The binder covers a patch of a sugar ABC transporter permease from Bacillota, where a loop bearing two tryptophans and two leucines lies beside strands rich in lysine and arginine. The sequence shown may be just one domain of that protein.

Target: MEACTKGTVISTNRLWWLKINKKPIRTHLLDGADFPTVITVQYSVSGVNYKKRKFIGVGTSCPKEGEELSVFYLMDNPKKARIKL

The binder is a nanobody of 124 residues, numbered sequentially along its chain rather than by an antibody scheme.

Starting design: EVQLLESGGGEVQPGGSLRLSCAASGFTFDDEVMSWYRQAPGKQREWVSYIFDEENTNYAESVKGRFTISRDNAKNTLYLQMSSLRAEDTAVYYCAKYDIKRNAERDDEFVDVWGQGTLVTVKP

A model of the two together, with the target as the first chain:
């Protein structure tokens, strides 16, 4: 059974060596190289802190450090969680 | 202790298929970007593919359309399904876990832990 809490983005790490998109249609846009980002989100359940990472691809708005997000966790095992953007 | 243990290598005819597995332990597997690399005799180790999840994968041009990377987070296992194998695919294949916070210049310098490797031989 899942429950929901708020988590806070405590870090973002751009993975410049793991490009997502190299298709030719990018040659018609005014943007730089596409890089995926991994965010780390901290949340608390019953006074215990947990961390979870999420991969953010190009074309998805990347949360900033300090931003709050919804975290859905297993009540029996809170370190098993998913982050909703 | 972080460990990566590859298996599934062997000998195969040209055009054949193999599935490599990489059993992971000692870290939160679900949260990590994982890669396959390979090293042919006398050559530098080269990147083959990465995965974070089924929507977030990529492949070296030389293997696109022939190899499929996947993972099973319940089993802490990374896979590489190889099809249409060619002689040039002969190599030791390595599973790799990155340290995403590392400050480095080359992609292989971001690798935190390498597996022991599993040999794939495509017979002439």

All structures and outcomes here are computed predictions, with no laboratory measurement behind them. Each design makes one substitution in the baseline, the best binder so far, and is compared with it.

## Design 1: Tyr50His

What happens when Tyr50 in CDR2 becomes histidine?

Result: Tyr50His comes out behind in the prediction. Tyrosine rests against target Leu18 and hydrogen bonds to the backbone of target Lys19. The shorter histidine may be unable to do both, but this variant cannot be placed reliably, so its contacts are unknown.

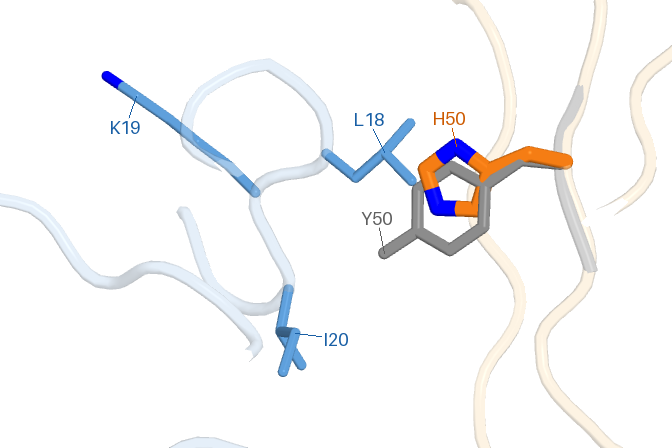
Tyr50His laid onto the earlier pose, with the old side chain gray, the new one orange, and target Leu18, Lys19 and Ile20 blue. Each close-up shows one of several predicted models, with close polar atoms joined by dashes; some don't hold up in repeat predictions, and the text doesn't count them.

## Design 2: Asp31Asn

How does neutral asparagine compare with Asp31 in CDR1?

Result: Asp31Asn comes out ahead in the prediction and joins the baseline. The salt bridge to target Lys52 goes, while contact with target Lys52 and Arg53 and a hydrogen bond to the latter's backbone remain. Asparagine adds a bond to the backbone of target Lys51, suggesting that an amide, which can donate hydrogen bonds, suits this strand.

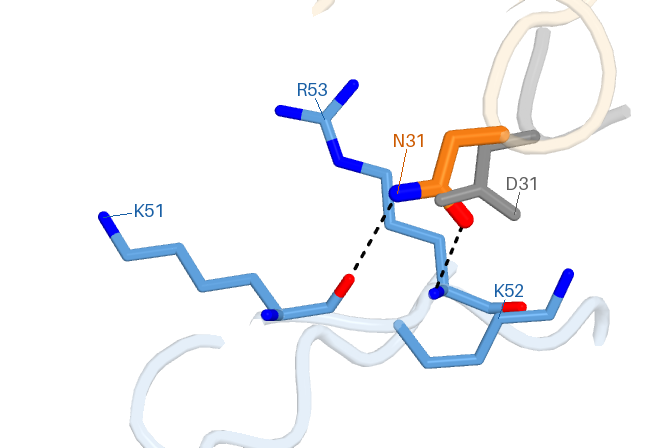
Asp31Asn beside target Lys51, Lys52 and Arg53.

## Design 3: Phe110Leu

What follows from replacing Phe110 in CDR3 with leucine?

Result: The prediction puts Phe110Leu behind. Phenylalanine touches target Trp16 and Trp17, whereas leucine reaches only Trp17, and binder Asn58 loses its hydrogen bond to the backbone of target Lys19. The phenyl ring probably fits this space more closely.

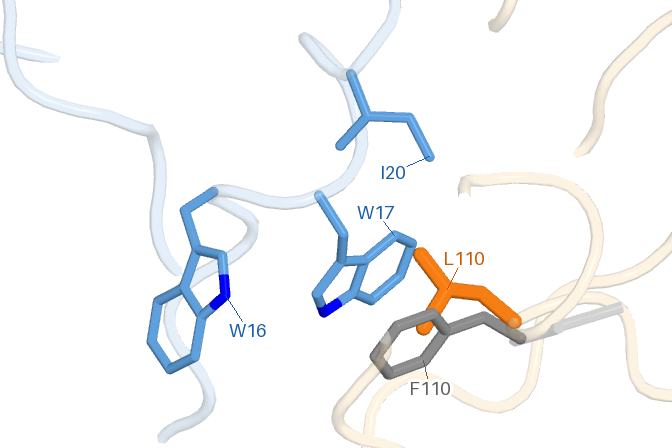
Phe110Leu with target Trp16, Trp17 and Ile20.

## Design 4: Phe52Tyr

Tyrosine adds a hydroxyl to Phe52 in CDR2. What is the effect?

Result: Phe52Tyr comes out behind. Phenylalanine lies against target Arg53, Lys54 and Phe55. Tyrosine keeps the last two but trades packing on Arg53 for a hydrogen bond to its backbone, which may not repay the cost of burying a polar group.

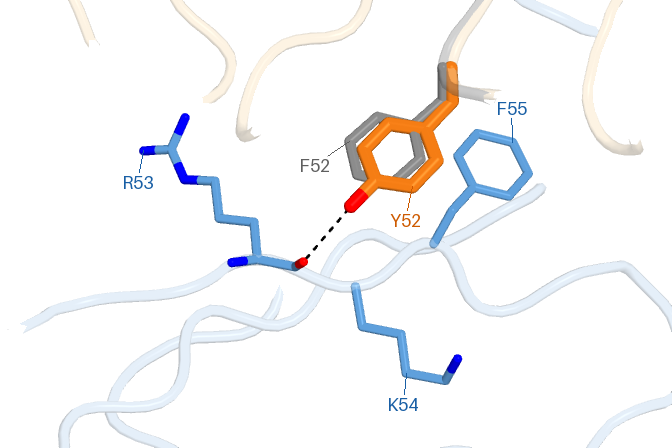
Phe52Tyr next to target Arg53, Lys54 and Phe55.

## Design 5: Tyr98Leu

How does the binder fare with leucine in place of Tyr98 in CDR3?

Result: Tyr98Leu falls behind in the prediction. Tyrosine spans target Trp17 and Leu18, while leucine meets only Trp17, so reach may matter. Elsewhere, binder Asp107 gains target Ile20, but binder Asn58 loses its bond to target Lys19 and binder Ile100 leaves target Asn13.

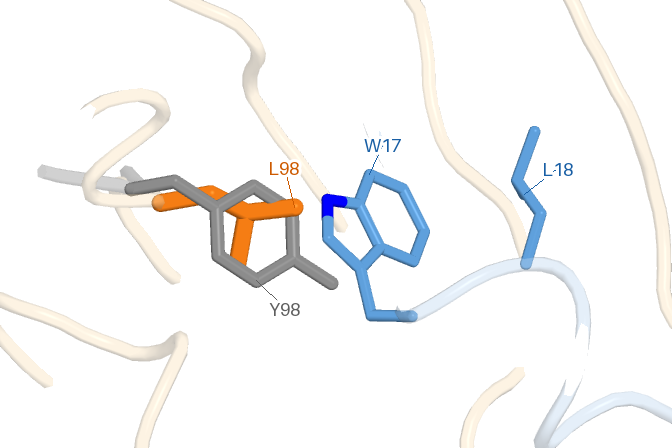
Tyr98Leu with target Trp17 and Leu18.

## Design 6: Asn56His

Where does histidine rank against Asn56 in CDR2?

Result: Asn56His comes out about level, and the baseline keeps asparagine. Both side chains lean on target Phe55, and the ring finds no additional partner.

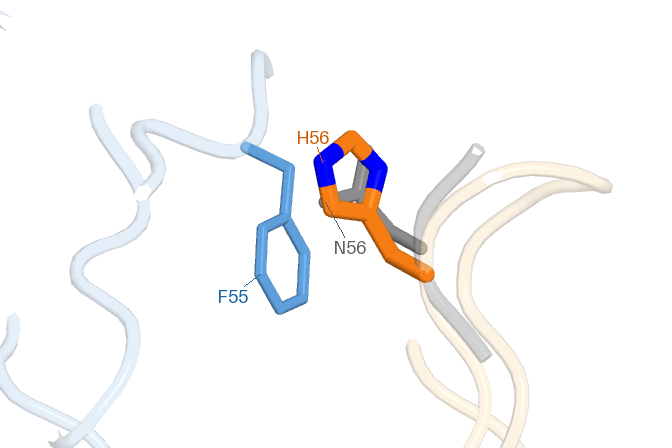
Asn56His beside target Phe55.

## Design 7: Ile100Ser

What happens when Ile100 in CDR3 becomes a small, polar serine?

Result: Ile100Ser comes out far behind in the prediction. Isoleucine nestles among target Asn13, Leu15, Val38 and Arg53, bridging loop and strands. Serine probably leaves that partly nonpolar space unfilled, although the variant has no dependable modelled placement to confirm this.

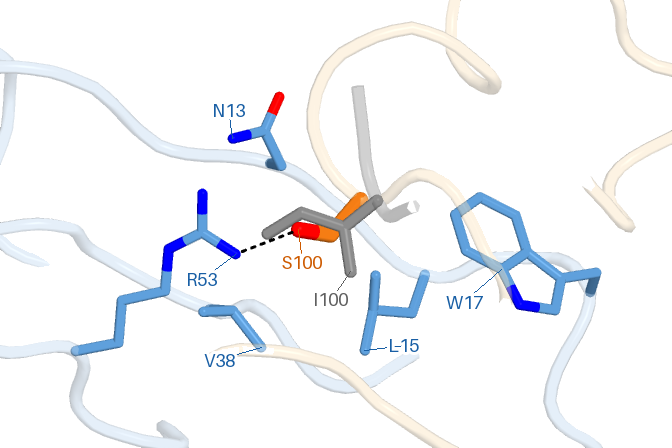
Ile100Ser with target Asn13, Leu15, Trp17, Val38 and Arg53.

## Design 8: Asp107Met

How does exchanging Asp107 in CDR3 for methionine turn out?

Result: The prediction puts Asp107Met ahead, and it is carried forward with Asp31Asn. Aspartate touches only target Trp17, while methionine also reaches target Leu18. A flexible, uncharged chain plausibly suits this hydrophobic pair.

Other contacts shift too. Binder Ile100 gains target Trp17, and binder Asn73 forms a backbone hydrogen bond to target Lys80, while binder Tyr50 and Tyr98 lose target Phe55 and Leu18, respectively.

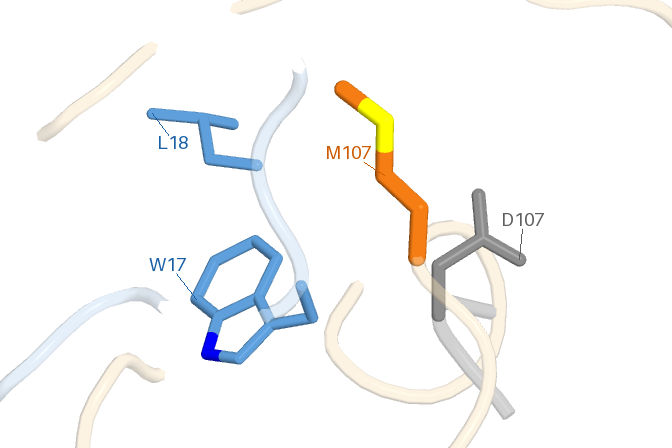
Asp107Met beside target Trp17 and Leu18.

## Design 9: Ile100Phe

What does an aromatic phenylalanine do in place of Ile100?

Result: Ile100Phe lands far behind the baseline. Isoleucine now contacts target Asn13, Leu15, Trp17, Val38 and Arg53, and no trustworthy arrangement emerges for phenylalanine. Together with the serine result, this suggests that the site needs a particular size and shape as well as nonpolar character.

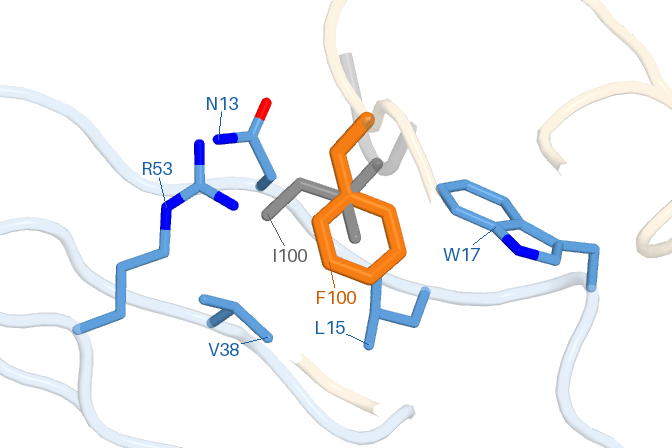
Ile100Phe with target Asn13, Leu15, Trp17, Val38 and Arg53.

## Design 10: Phe52Thr

How does the short, branched threonine compare with Phe52?

Result: Phe52Thr comes out far behind in the prediction. Of target Arg53, Lys54 and Phe55, threonine retains only Phe55, and the binder sits differently on the target. The ring may therefore help set the binder's orientation.

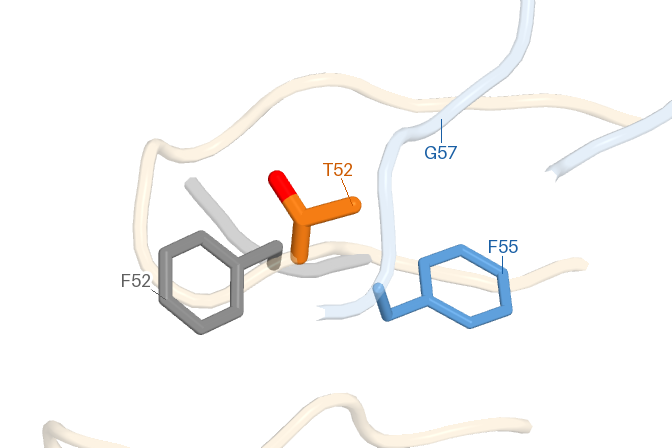
Phe52Thr with target Phe55 and Gly57, the old binder laid onto the new pose.

## Design 11: Phe52Tyr

How does Phe52Tyr fare now that the baseline carries Met107?

Result: This time it comes out far behind. Tyrosine touches only target Phe55, giving up target Arg53 and Lys54 without the hydrogen bond seen earlier. Binder Asn58 also loses its packing and hydrogen bond with target Asn21. The cost of a substitution appears to depend on the rest of the binder.

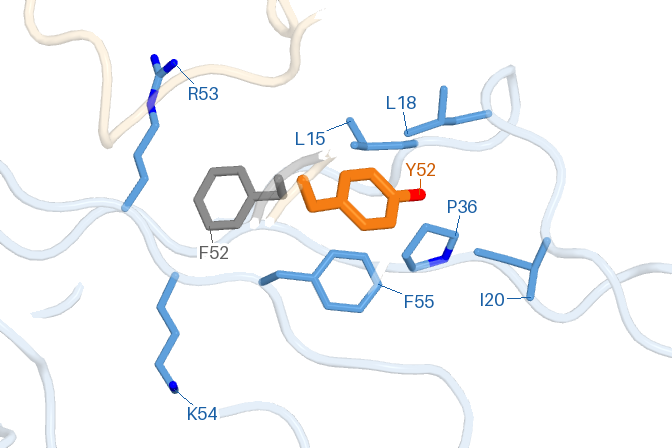
Phe52Tyr among target residues including Pro36, Arg53, Lys54 and Phe55.

## Design 12: Val33Leu

Leucine is one carbon larger than Val33 in CDR1. What does the exchange do?

Result: Val33Leu comes out ahead in the prediction and enters the baseline alongside Asn31 and Met107. Valine only grazes target Leu15 and Leu18, whereas leucine settles against target Trp17 and Leu18. The extra length likely fills a hydrophobic gap, outweighing the loss of contact between binder Phe110 and target Trp16.

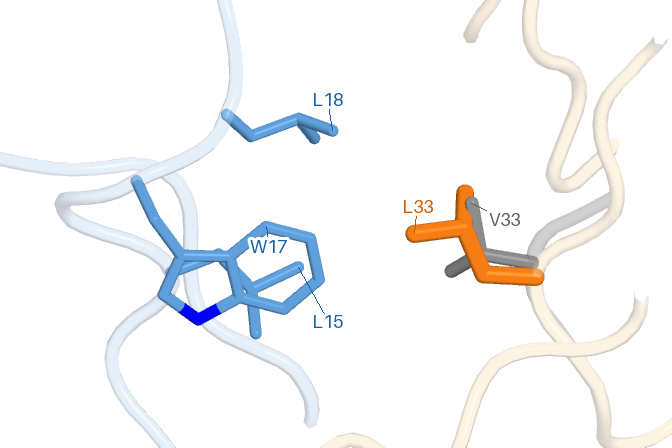
Val33Leu with target Leu15, Trp17 and Leu18.

## Design 13: Glu105Trp

What is the effect of turning Glu105 in CDR3 into tryptophan?

Result: Glu105Trp finishes roughly even with the baseline and is not kept. Glutamate skims target Trp16 and Trp17, and tryptophan makes fuller contact with Trp16. The contacts do not explain why this brings no predicted gain.

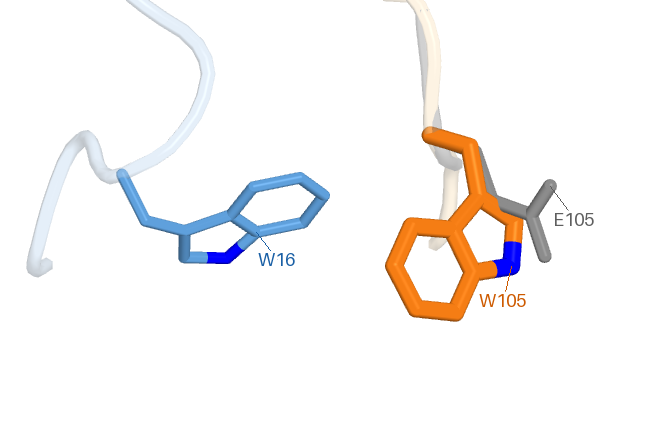
Glu105Trp beside target Trp16.

## Design 14: Met107Trp

Where does tryptophan rank against Met107?

Result: Met107Trp comes out behind. Methionine lies on target Trp17 and Leu18, but tryptophan only brushes Trp17, perhaps being too broad and rigid to fit. Binder Leu33 loses target Trp17, and binder Tyr50 and Asn58 lose their bonds to the backbone of target Lys19. New contacts of binder Tyr50 with target Phe55 and binder Phe110 with target Trp16 apparently do not compensate.

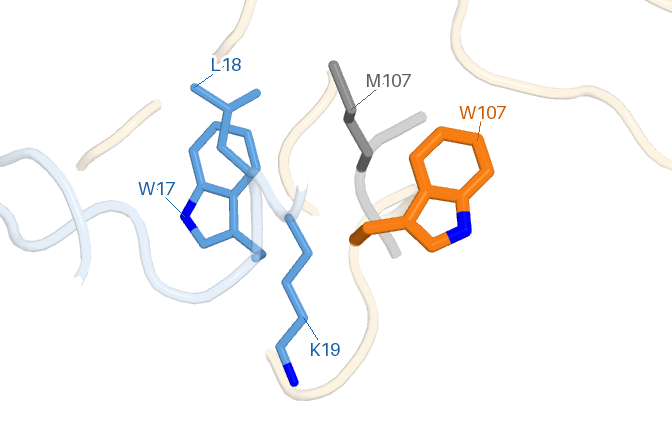
Met107Trp with target Trp17, Leu18 and Lys19.

## Design 15: Ala104Trp

What happens when Ala104 in CDR3 becomes tryptophan?

Result: The prediction puts Ala104Trp far behind. Tryptophan rests on target Trp16, which alanine scarcely reaches, and binder Tyr50 gains target Phe55. However, target Lys19 loses its contact with binder Trp47 and its backbone bonds to binder Tyr50 and Asn58. Making room for the ring may pull the binder away from that part of the loop.

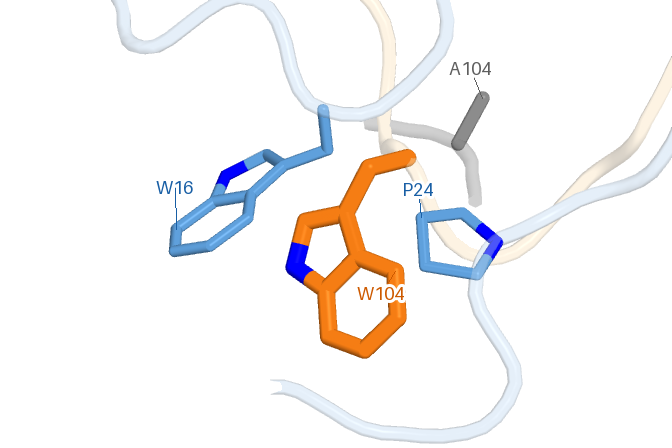
Ala104Trp with target Trp16 and Pro24, the old binder laid onto the new pose.

## Design 16: Phe52Leu

How does leucine, another nonpolar residue, compare with Phe52?

Result: Phe52Leu comes out far behind in the prediction. Phenylalanine in this baseline covers target Val38, Arg53, Lys54 and Phe55, while leucine meets target Pro36 and Phe55. Binder Asn56 loses target Phe55, though binder Asp30 gains a salt bridge to target Lys52. Hydrophobicity alone seems insufficient without the flat ring.

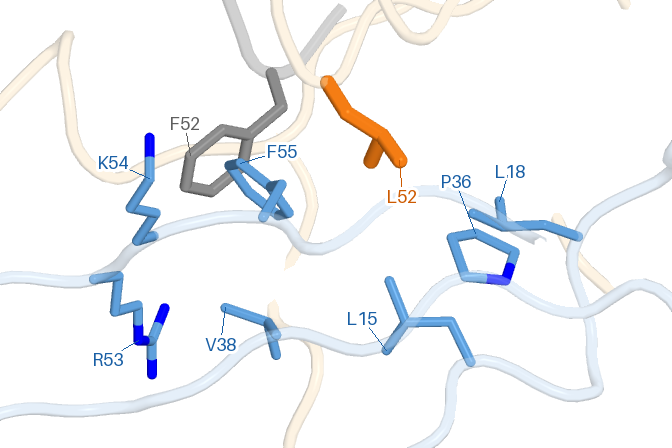
Phe52Leu among target residues including Pro36, Val38, Arg53, Lys54 and Phe55.

## Design 17: Phe110Trp

What follows from enlarging Phe110 to tryptophan?

Result: Phe110Trp falls far behind. Phenylalanine touches target Trp17, and tryptophan adds target Trp16, but binder Ile100 loses target Trp17 and binder Met107 loses target Leu18. The larger ring probably disturbs the packing of the rest of CDR3.

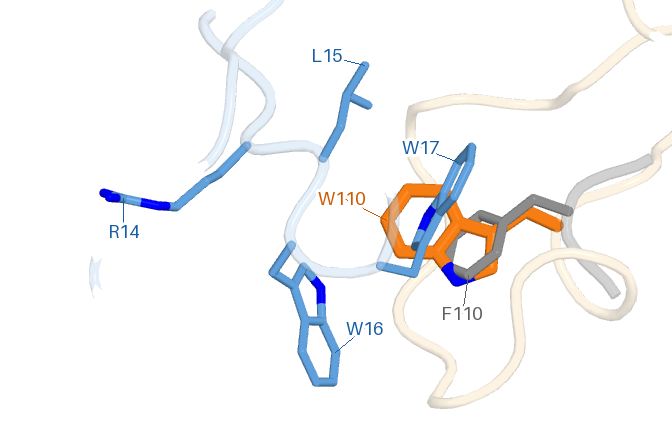
Phe110Trp with target Arg14, Leu15, Trp16 and Trp17.

## What the predictions favor

The best design combines Asp31Asn, Val33Leu and Asp107Met. It comes out far ahead of the start in the prediction, and its interface is modelled with confidence.

Final design: EVQLLESGGGEVQPGGSLRLSCAASGFTFDNELMSWYRQAPGKQREWVSYIFDEENTNYAESVKGRFTISRDNAKNTLYLQMSSLRAEDTAVYYCAKYDIKRNAERMDEFVDVWGQGTLVTVKP

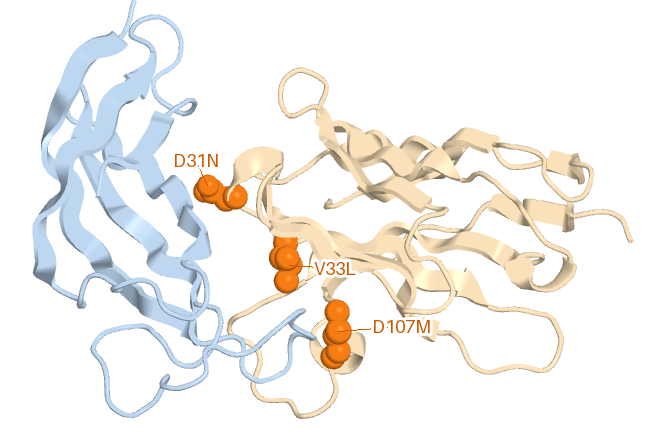
The whole final complex, with the target pale blue, the binder pale orange, and the side chains of Asp31Asn, Val33Leu and Asp107Met as orange spheres.

The predictions favor two closely fitted anchors on the binder. Phe52 lays a plain aromatic ring against target Val38 and the stretch from Arg53 to Phe55, where tyrosine, threonine and leucine all fall behind. Ile100 sets a medium-sized nonpolar side chain between the target's loop and strands, far ahead of serine or phenylalanine.

Around target Trp17 and Leu18, they favor hydrophobic side chains of matching size: binder Leu33 and Met107 touch both, while the rings of binder Tyr98 and Phe110 rest on Trp17. The favored polar contacts include hydrogen bonds to the target's backbone, from binder Asn31 to target Lys51 and Arg53, and from binder Tyr50 and Asn58 to target Lys19. Binder Asp30 and Glu32 form salt bridges with target Lys80 and Arg53, respectively, though no substitution tests their worth.

The predictions argue against shrinking binder Tyr50, Tyr98 or Phe110, and against adding bulk for its own sake. Tryptophan brings no gain at binder position 105 and falls behind at 104, 107 and 110, where the contacts it brings come with losses elsewhere along the target's loop.